Substitutions in a minibinder against PTS sugar transporter subunit IIA from Oscillospiraceae

Target sequence: MLNFMSKQIEIASPVSGTVVNLDQVNDAVFSGRSVGDGCAVIPEDPLICAPCDGKIIQIIETNHAFCILSDDGLEILVHIGLDTVQLKGEGFSRLKEEGEQVKTGDPVMKVDFSYLRQRGKEIVTPVLITNMDQVALMKIFKGKVRTAERLIKVKMK

Starting binder: DKDKDKDKDKDKDKAKKRRSRRLRVILYLILEDYAKQKGMSPEEFVKYIDEMMEEIEKILAQA

Predicted structure:
């Protein structure tokens, strides 16, 4: 029986769009949960924002992914599109730097999704908790979502 | 004093685990293109990363 007094945390959507189950993401590393668990969002807005209050601990050199350490101790990976490492940073404009403190909804990356699609890239964007050993329960809110609206509800161990 | 030593060891272990987890994520991200070019299955890619992490951890433990 779970302790209902355990800390409850919300992860927000980094972008307005449609929530997709990881099993439907066309990349076996993500659908297989090899790097973490969560969901994905098909974006409808070029601004990819912080999914939580915290610190940016990594922005990959090619700008297609970033990791945030939340104030609550969750490590969250936002991976923008699929196979987008191959774009070598084209289509991405960095709005924050590694080490910066952020609030939920702060813009982190501006993305030219038309360009990504022109280059044949799927734009579905995984949002993953990479330290699932800290998580007792996870609930994903399905359907349409706006930037900074709740996406994933987490109960810590 | 003995309790203080246990607390320092626990903090050291937590920091080491956090570093290893973060490095694993970074390796997945920078090597995902290479894995696809080589035709690795997801299982082969995870194993490749696990093996690299084992070697890195050996080096860090000797420092």
């Amino acid at each position: 029986m779970l302790n209902f007094m355990s800390k409850q945390i919300e992860i927000a959507s980094p972008v307005s769009g449609t929530v997709v189950n990881l099993d439907q993401v066309n990349d076996a590393v993500f659908s297989g949960r090899s790097v973490g668990d969560g969901c994905a969002v098909i974006p409808e807005d070029p601004l990819i924002c912080a999914p939580c209050d915290g610190k940016i601990i990594q922005i990959i050199e090619t700008n297609h992914a970033f990791c945030i350490l939340s104030d609550d101790g969750l490590e969250i990976l936002v991976h923008i599109g699929l196979d987008t490492v191959q774009l070598k940073g084209e289509g991405f404009s960095r709005l924050k730097e590694e080490g910066e403190q952020v609030k939920t909804g702060d813009p982190v990356m501006k993305v030219d999704f038309s360009y990504l699609r022109q280059r044949g890239k799927e734009i579905v964007t995984p949002v993953l908790i990479t330290n699932m050993d800290q998580v007792a329960l996870m609930k994903i809110f399905k359907g349409k979502v706006r930037t900074a609206e709740r996406l994933i509800k987490v109960k810590m161990k | 004093d003995k309790d203080k030593d246990k607390d320092k060891d626990k903090d050291k272990d937590k920091a080491k685990k956090r570093r290893s987890r973060r490095l694993r994520v970074i390796l997945y991200l920078i090597l995902e293109d290479y894995a696809k070019q080589k035709g690795m299955s997801p299982e082969e890619f995870v194993k490749y990363i696990d093996e690299m992490m084992e070697e890195i951890e050996k080096i860090l433990a000797q420092a």

No binding was measured; all structures and outcomes below are computed predictions.

Design 1. R21L+L29E. The predicted outcome was a large loss of affinity, with no reliable pose. In the binder's first helix, Arg21 had touched target Asn131, and Leu29 had rested on target Ile60, Ala65 and Leu77. Burying a carboxylate on that nonpolar patch was probably costly, although the two substitutions were not separated. The starting binder remained the working design.

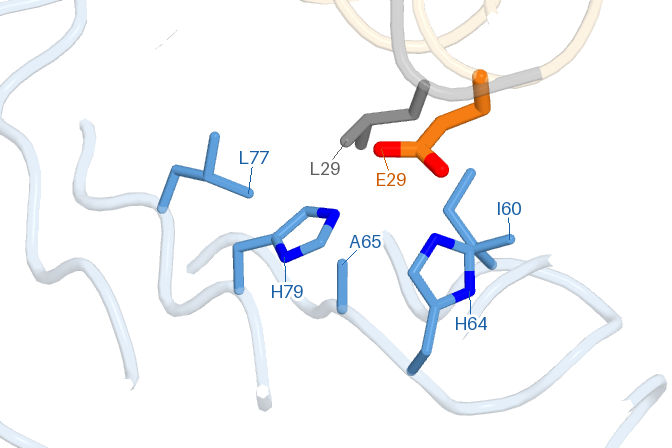
L29E laid onto the earlier pose near target Ile60, Ala65 and Leu77, with the old side chain gray, the new one orange and target residues blue. Here and below, any dashes link polar atoms that lie close in one sampled model; the text goes by what most predictions agree on, which may be fewer bonds.

Design 2. With E32I+K36I+P42I on the binder, predicted binding fell far below the working design, and the complex could not be modelled confidently. Glu32 had hydrogen-bonded to target His64 and His79, Lys36 had formed salt bridges with target Asp27 and Asp83, and Pro42, in the second helix, had touched target Ala28. Isoleucine can supply none of those polar bonds.

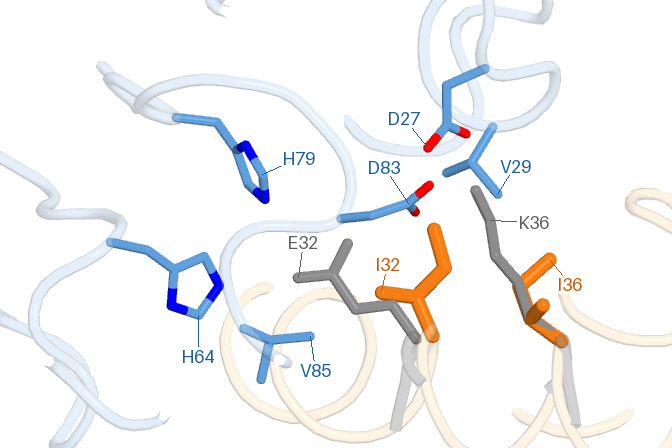
E32I and K36I laid onto the earlier pose near target Asp27, His64, His79 and Asp83.

Design 3. Compared with the working design, the binder carrying R22L+Y28M showed a large gain in predicted affinity. Leu22 gave up arginine's salt bridge to target Glu75 but packed against the target's strand residues Ile57, Gln58 and Cys67. Met28 kept tyrosine's contact with target Val35 and also reached target Val29. Better nonpolar packing plausibly outweighed the lost polar bonds, including those of binder Glu32 to the histidines. This became the working design.

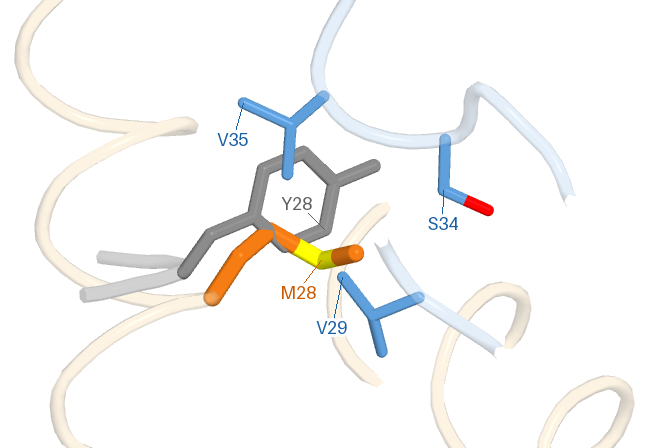
Y28M beside target Val29, Ser34 and Val35.

Design 4. Against the target, R18Q+K36S made for a worse predicted binder. Arg18 had lain against target Leu69 and paired with target Glu75, whereas glutamine only grazed them. Ser36 hydrogen-bonded to target Gln86 in place of lysine's salt bridges to the aspartates. Removing positive charge opposite acidic residues at both ends of the interface probably explained the decline.

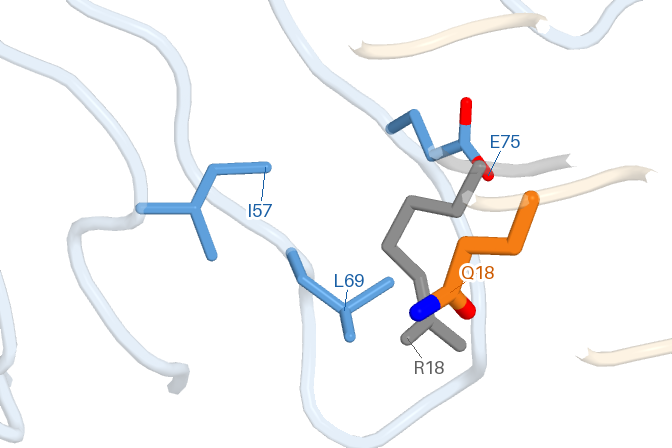
R18Q beside target Ile57, Leu69 and Glu75.

Design 5. For R18M+M28Q, the predicted outcome was a large loss of affinity. Met18 still touched target Leu69 but could not pair with target Glu75. Gln28 hydrogen-bonded to target Ser34 and lost contact with target Val29, placing a polar amide against target Val35. Binder Arg24 also lost its hydrogen bond to the target's Ser34 backbone.

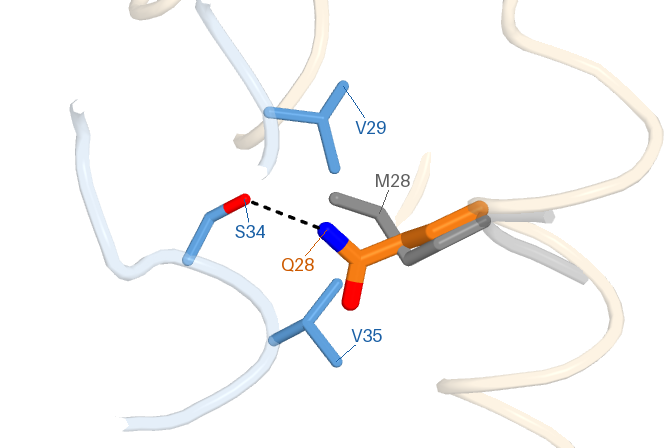
M28Q beside target Val29, Ser34 and Val35.

Design 6. With I26A+L29V+D33P on the binder, predicted binding rose. Ala26 largely withdrew from target Gln58 and Ile60. Binder Val29 kept leucine's contacts with target Ile60 and His79, lost those with target Phe30 and Leu77, and gained a backbone hydrogen bond with target His64. Pro33 traded aspartate's hydrogen bond to target Gln86 for packing against target Asp83, Val85 and Gln86. Smaller side chains may have seated the helix more closely, though none was tested alone. All three were carried into the working design.

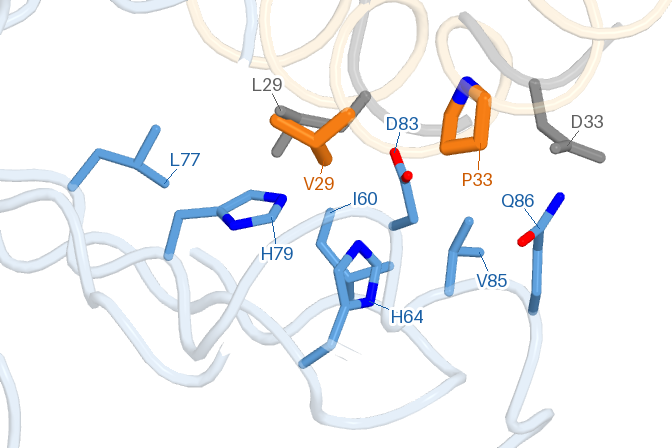
L29V and D33P beside target Ile60, His64, His79, Asp83, Val85 and Gln86.

Design 7. Compared with the working design, the binder carrying I30T+V46I showed essentially no change in predicted affinity. The contact at binder position 30 moved from target Ile60 to Val85, and Ile46, in the second helix, met target Ser34, which valine had scarcely reached. Gains and losses may have balanced, and the working design was retained.

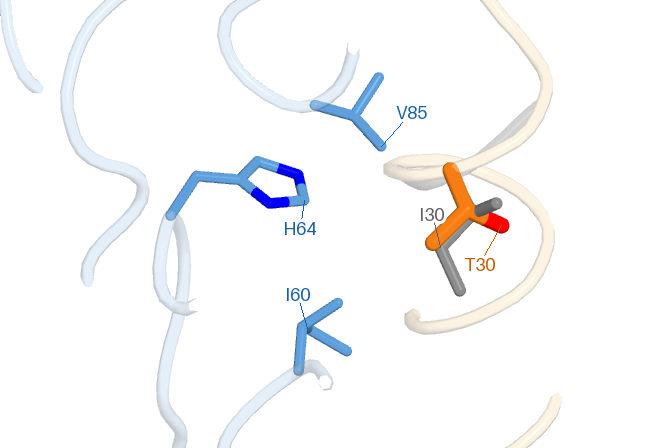
I30T beside target Ile60, His64 and Val85.

Design 8. Against the target, V25I+E32Q made for a worse binder in the prediction. Ile25 touched target Leu77 and Thr130, as valine had. Gln32 replaced an acid lying close to target Asp27 and Asp83 and hydrogen-bonded to the former, seemingly a favorable exchange. However, binder Lys36 lost its salt bridge to that same aspartate. The contacts did not clearly explain the result.

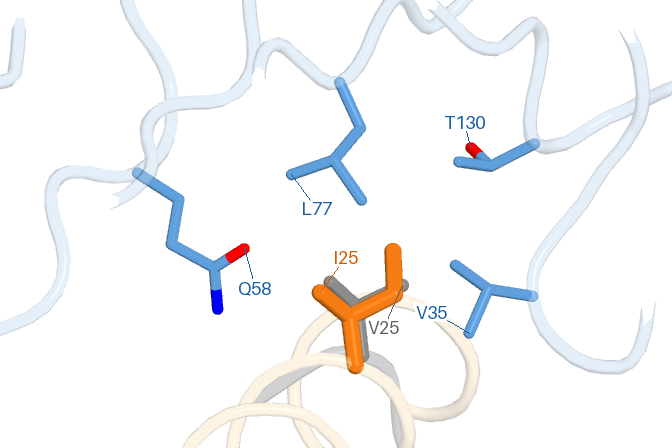
V25I beside target Val35, Gln58, Leu77 and Thr130.

Design 9. R18E+K36H gave a large predicted loss of affinity. Glu18 held no stable contact where arginine had met target Ile57, Leu69 and Glu75, and it presumably repelled the last. His36 hydrogen-bonded to target Asp27, Asp83 and the Asn26 backbone, but histidine is mostly neutral, and these bonds probably did not replace lysine's salt bridges.

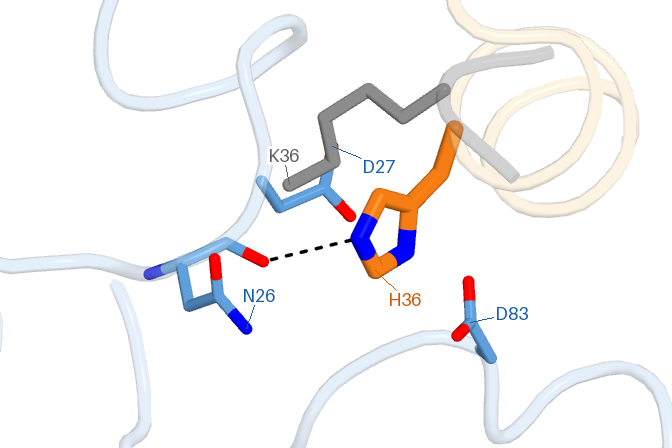
K36H, with the old binder laid onto the new pose, beside target Asn26, Asp27 and Asp83.

Design 10. With I30V+Q37D+V46A on the binder, predicted binding was down. Val30 shifted from target Ile60 to Val85, Asp37 lost glutamine's hydrogen bond to target Gln86, and Ala46 made no lasting contact. Similar changes in contact at positions 30 and 37 had been tolerated in design 7, so the added negative charge or binder Arg24's lost bond to target Ser34 may have mattered more.

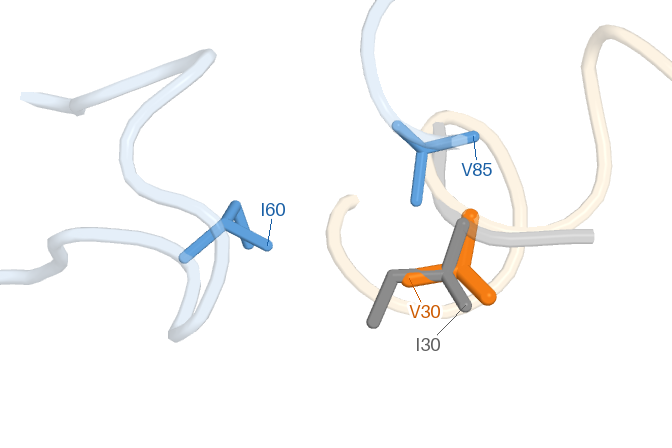
I30V beside target Ile60 and Val85.

Design 11. Relative to the working design, the binder carrying R24K+A26Y showed a loss of predicted affinity. Lys24 did not maintain arginine's hydrogen bond to the target's Ser34 backbone. Tyr26 touched target Ile60 and hydrogen-bonded to target Glu61, but binder Val29 lost its backbone bond with target His64, suggesting that the bulky ring displaced the helix.

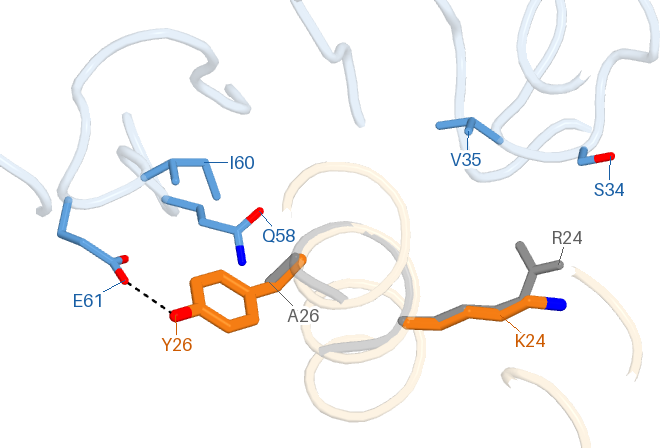
A26Y and R24K beside target Ser34, Val35, Gln58, Ile60 and Glu61.

Design 12. Against the target, R18Q+V25P+K36Y made for a far worse predicted binder, without a dependable pose. Both Arg18 and Lys36, which had paired with target acids, were removed. Proline, which lacks a backbone amide hydrogen, may also have distorted the helix where Val25 had rested on target Leu77 and Thr130.

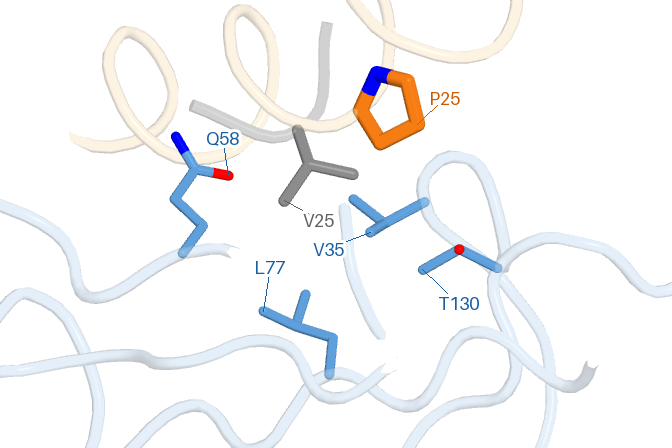
V25P with target Val35, Gln58, Leu77 and Thr130.

Design 13. For R21L+I30L, the predicted outcome was a large loss of affinity. Arg21 had formed a salt bridge with target Glu75 and touched target Asn131; leucine merely lay against the glutamate. Binder Arg18 also lost packing there. Because Leu30 kept the contact with target Ile60, the missing charge was the likelier cause.

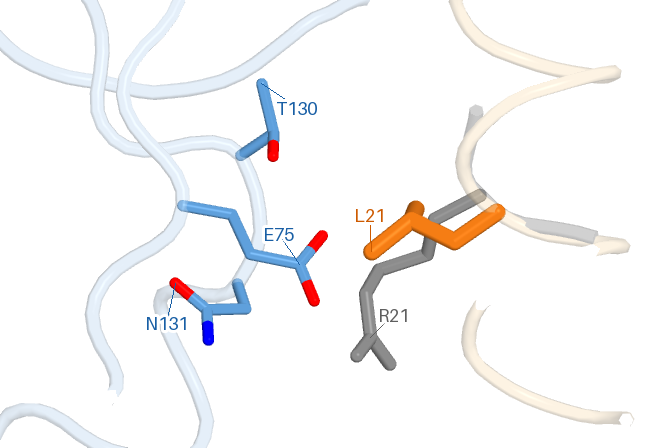
R21L beside target Glu75, Thr130 and Asn131.

Design 14. With V29S+K36Y on the binder, predicted binding dropped below the working design. Ser29 hydrogen-bonded to target His64 but lost valine's packing on target Ile60 and His79. Tyr36 found no stable partner in place of target Asp27 and Asp83. Both nonpolar burial and charge pairing were reduced, and either could have been responsible.

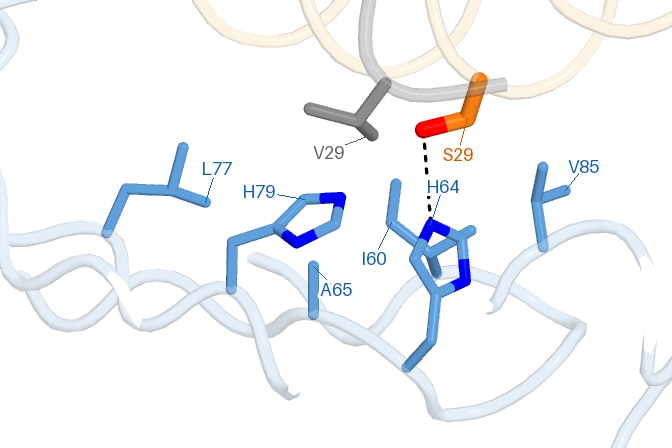
V29S beside target Ile60, His64, Ala65, Leu77, His79 and Val85.

Design 15. Compared with the working design, the binder carrying M28F+P33D+Q37E showed a large loss of predicted affinity. Phe28 kept methionine's contacts and added target Val29. Asp33 retained only target Gln86 among proline's partners, and Glu37 lost the hydrogen bond to that residue. Added negative charge near target Asp83, with poorer packing on target Val85, was a plausible cause.

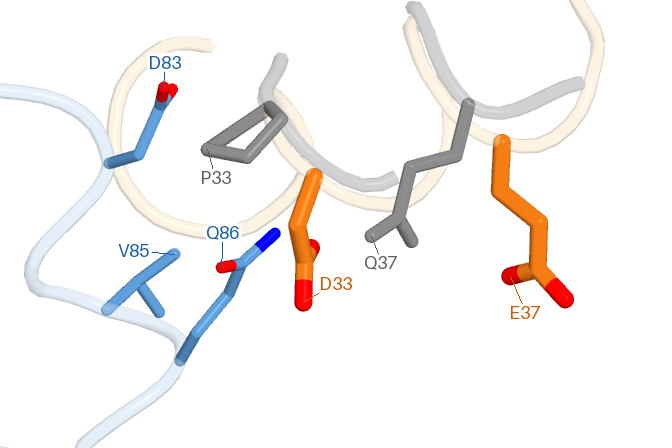
P33D and Q37E beside target Asp83, Val85 and Gln86.

Design 16. Against the target, I30T+Y34D made for an essentially unchanged binder in the prediction. Thr30 again moved from target Ile60 to Val85, and Asp34 only brushed target Gln86, where tyrosine had packed. Binder Gln37 lost its bond to Gln86 as well, suggesting that these edge contacts contributed little. The substitutions were not kept.

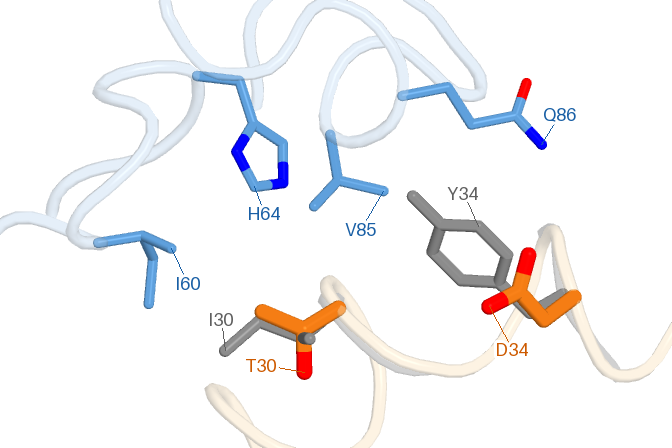
I30T and Y34D beside target Ile60, His64, Val85 and Gln86.

Design 17. R24K+F45L gave a large predicted loss of affinity. Lys24 again failed to hold the target's Ser34 backbone, suggesting that arginine's reach and guanidinium group mattered beyond charge. Phe45, in the second helix, had only skimmed target Val29, and leucine made no steady contact, so any effect there may have been on the binder's own fold.

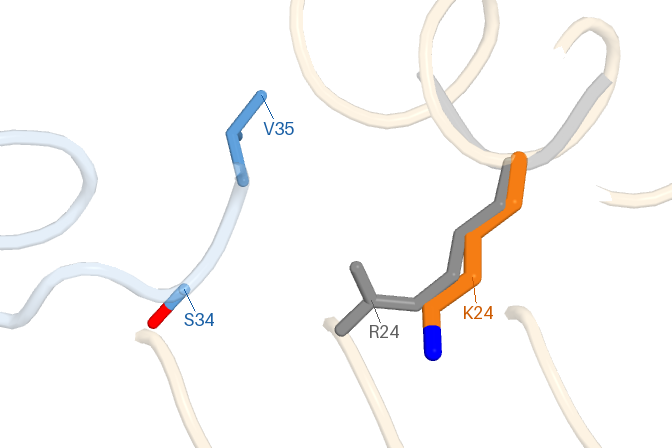
R24K beside target Ser34 and Val35.

Design 6 was the best overall. It carried R22L+I26A+Y28M+L29V+D33P, had a confidently modelled interface, and was predicted to bind far better than the starting binder.

Final binder: DKDKDKDKDKDKDKAKKRRSRLLRVALMVILEPYAKQKGMSPEEFVKYIDEMMEEIEKILAQA

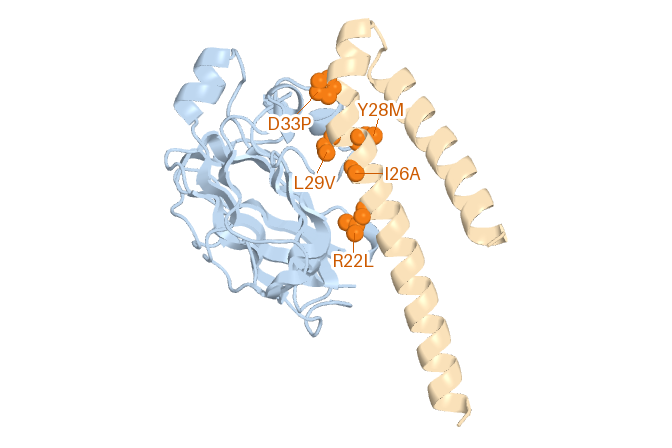
The final complex, with the target pale blue, the binder pale orange and the side chains that differ from the start as orange spheres.

Because substitutions were always combined, preferences at single positions remained inferences. The predictions favored one binder helix with a nonpolar center: Leu22 against target Ile57, Gln58 and Cys67, Val25 against target Leu77 and Thr130, Met28 against target Val35, and Val29 against target Ile60 and His79. A small residue at binder position 26 and proline at 33, the latter against target Asp83, Val85 and Gln86, accompanied a further gain.

Around that center, the predictions favored positive side chains: Arg18 and Arg21 opposite target Glu75, Lys36 opposite target Asp27 and Asp83, and specifically arginine at 24 for the target's Ser34 backbone. Every design that replaced one of these fared worse. Binder position 30 tolerated threonine and position 34 aspartate. The predictions argued against losing the flanking positive charges, placing acids at binder positions 18 or 33, putting strongly polar side chains at 28 or 29, and introducing proline at 25 or a bulky ring at 26.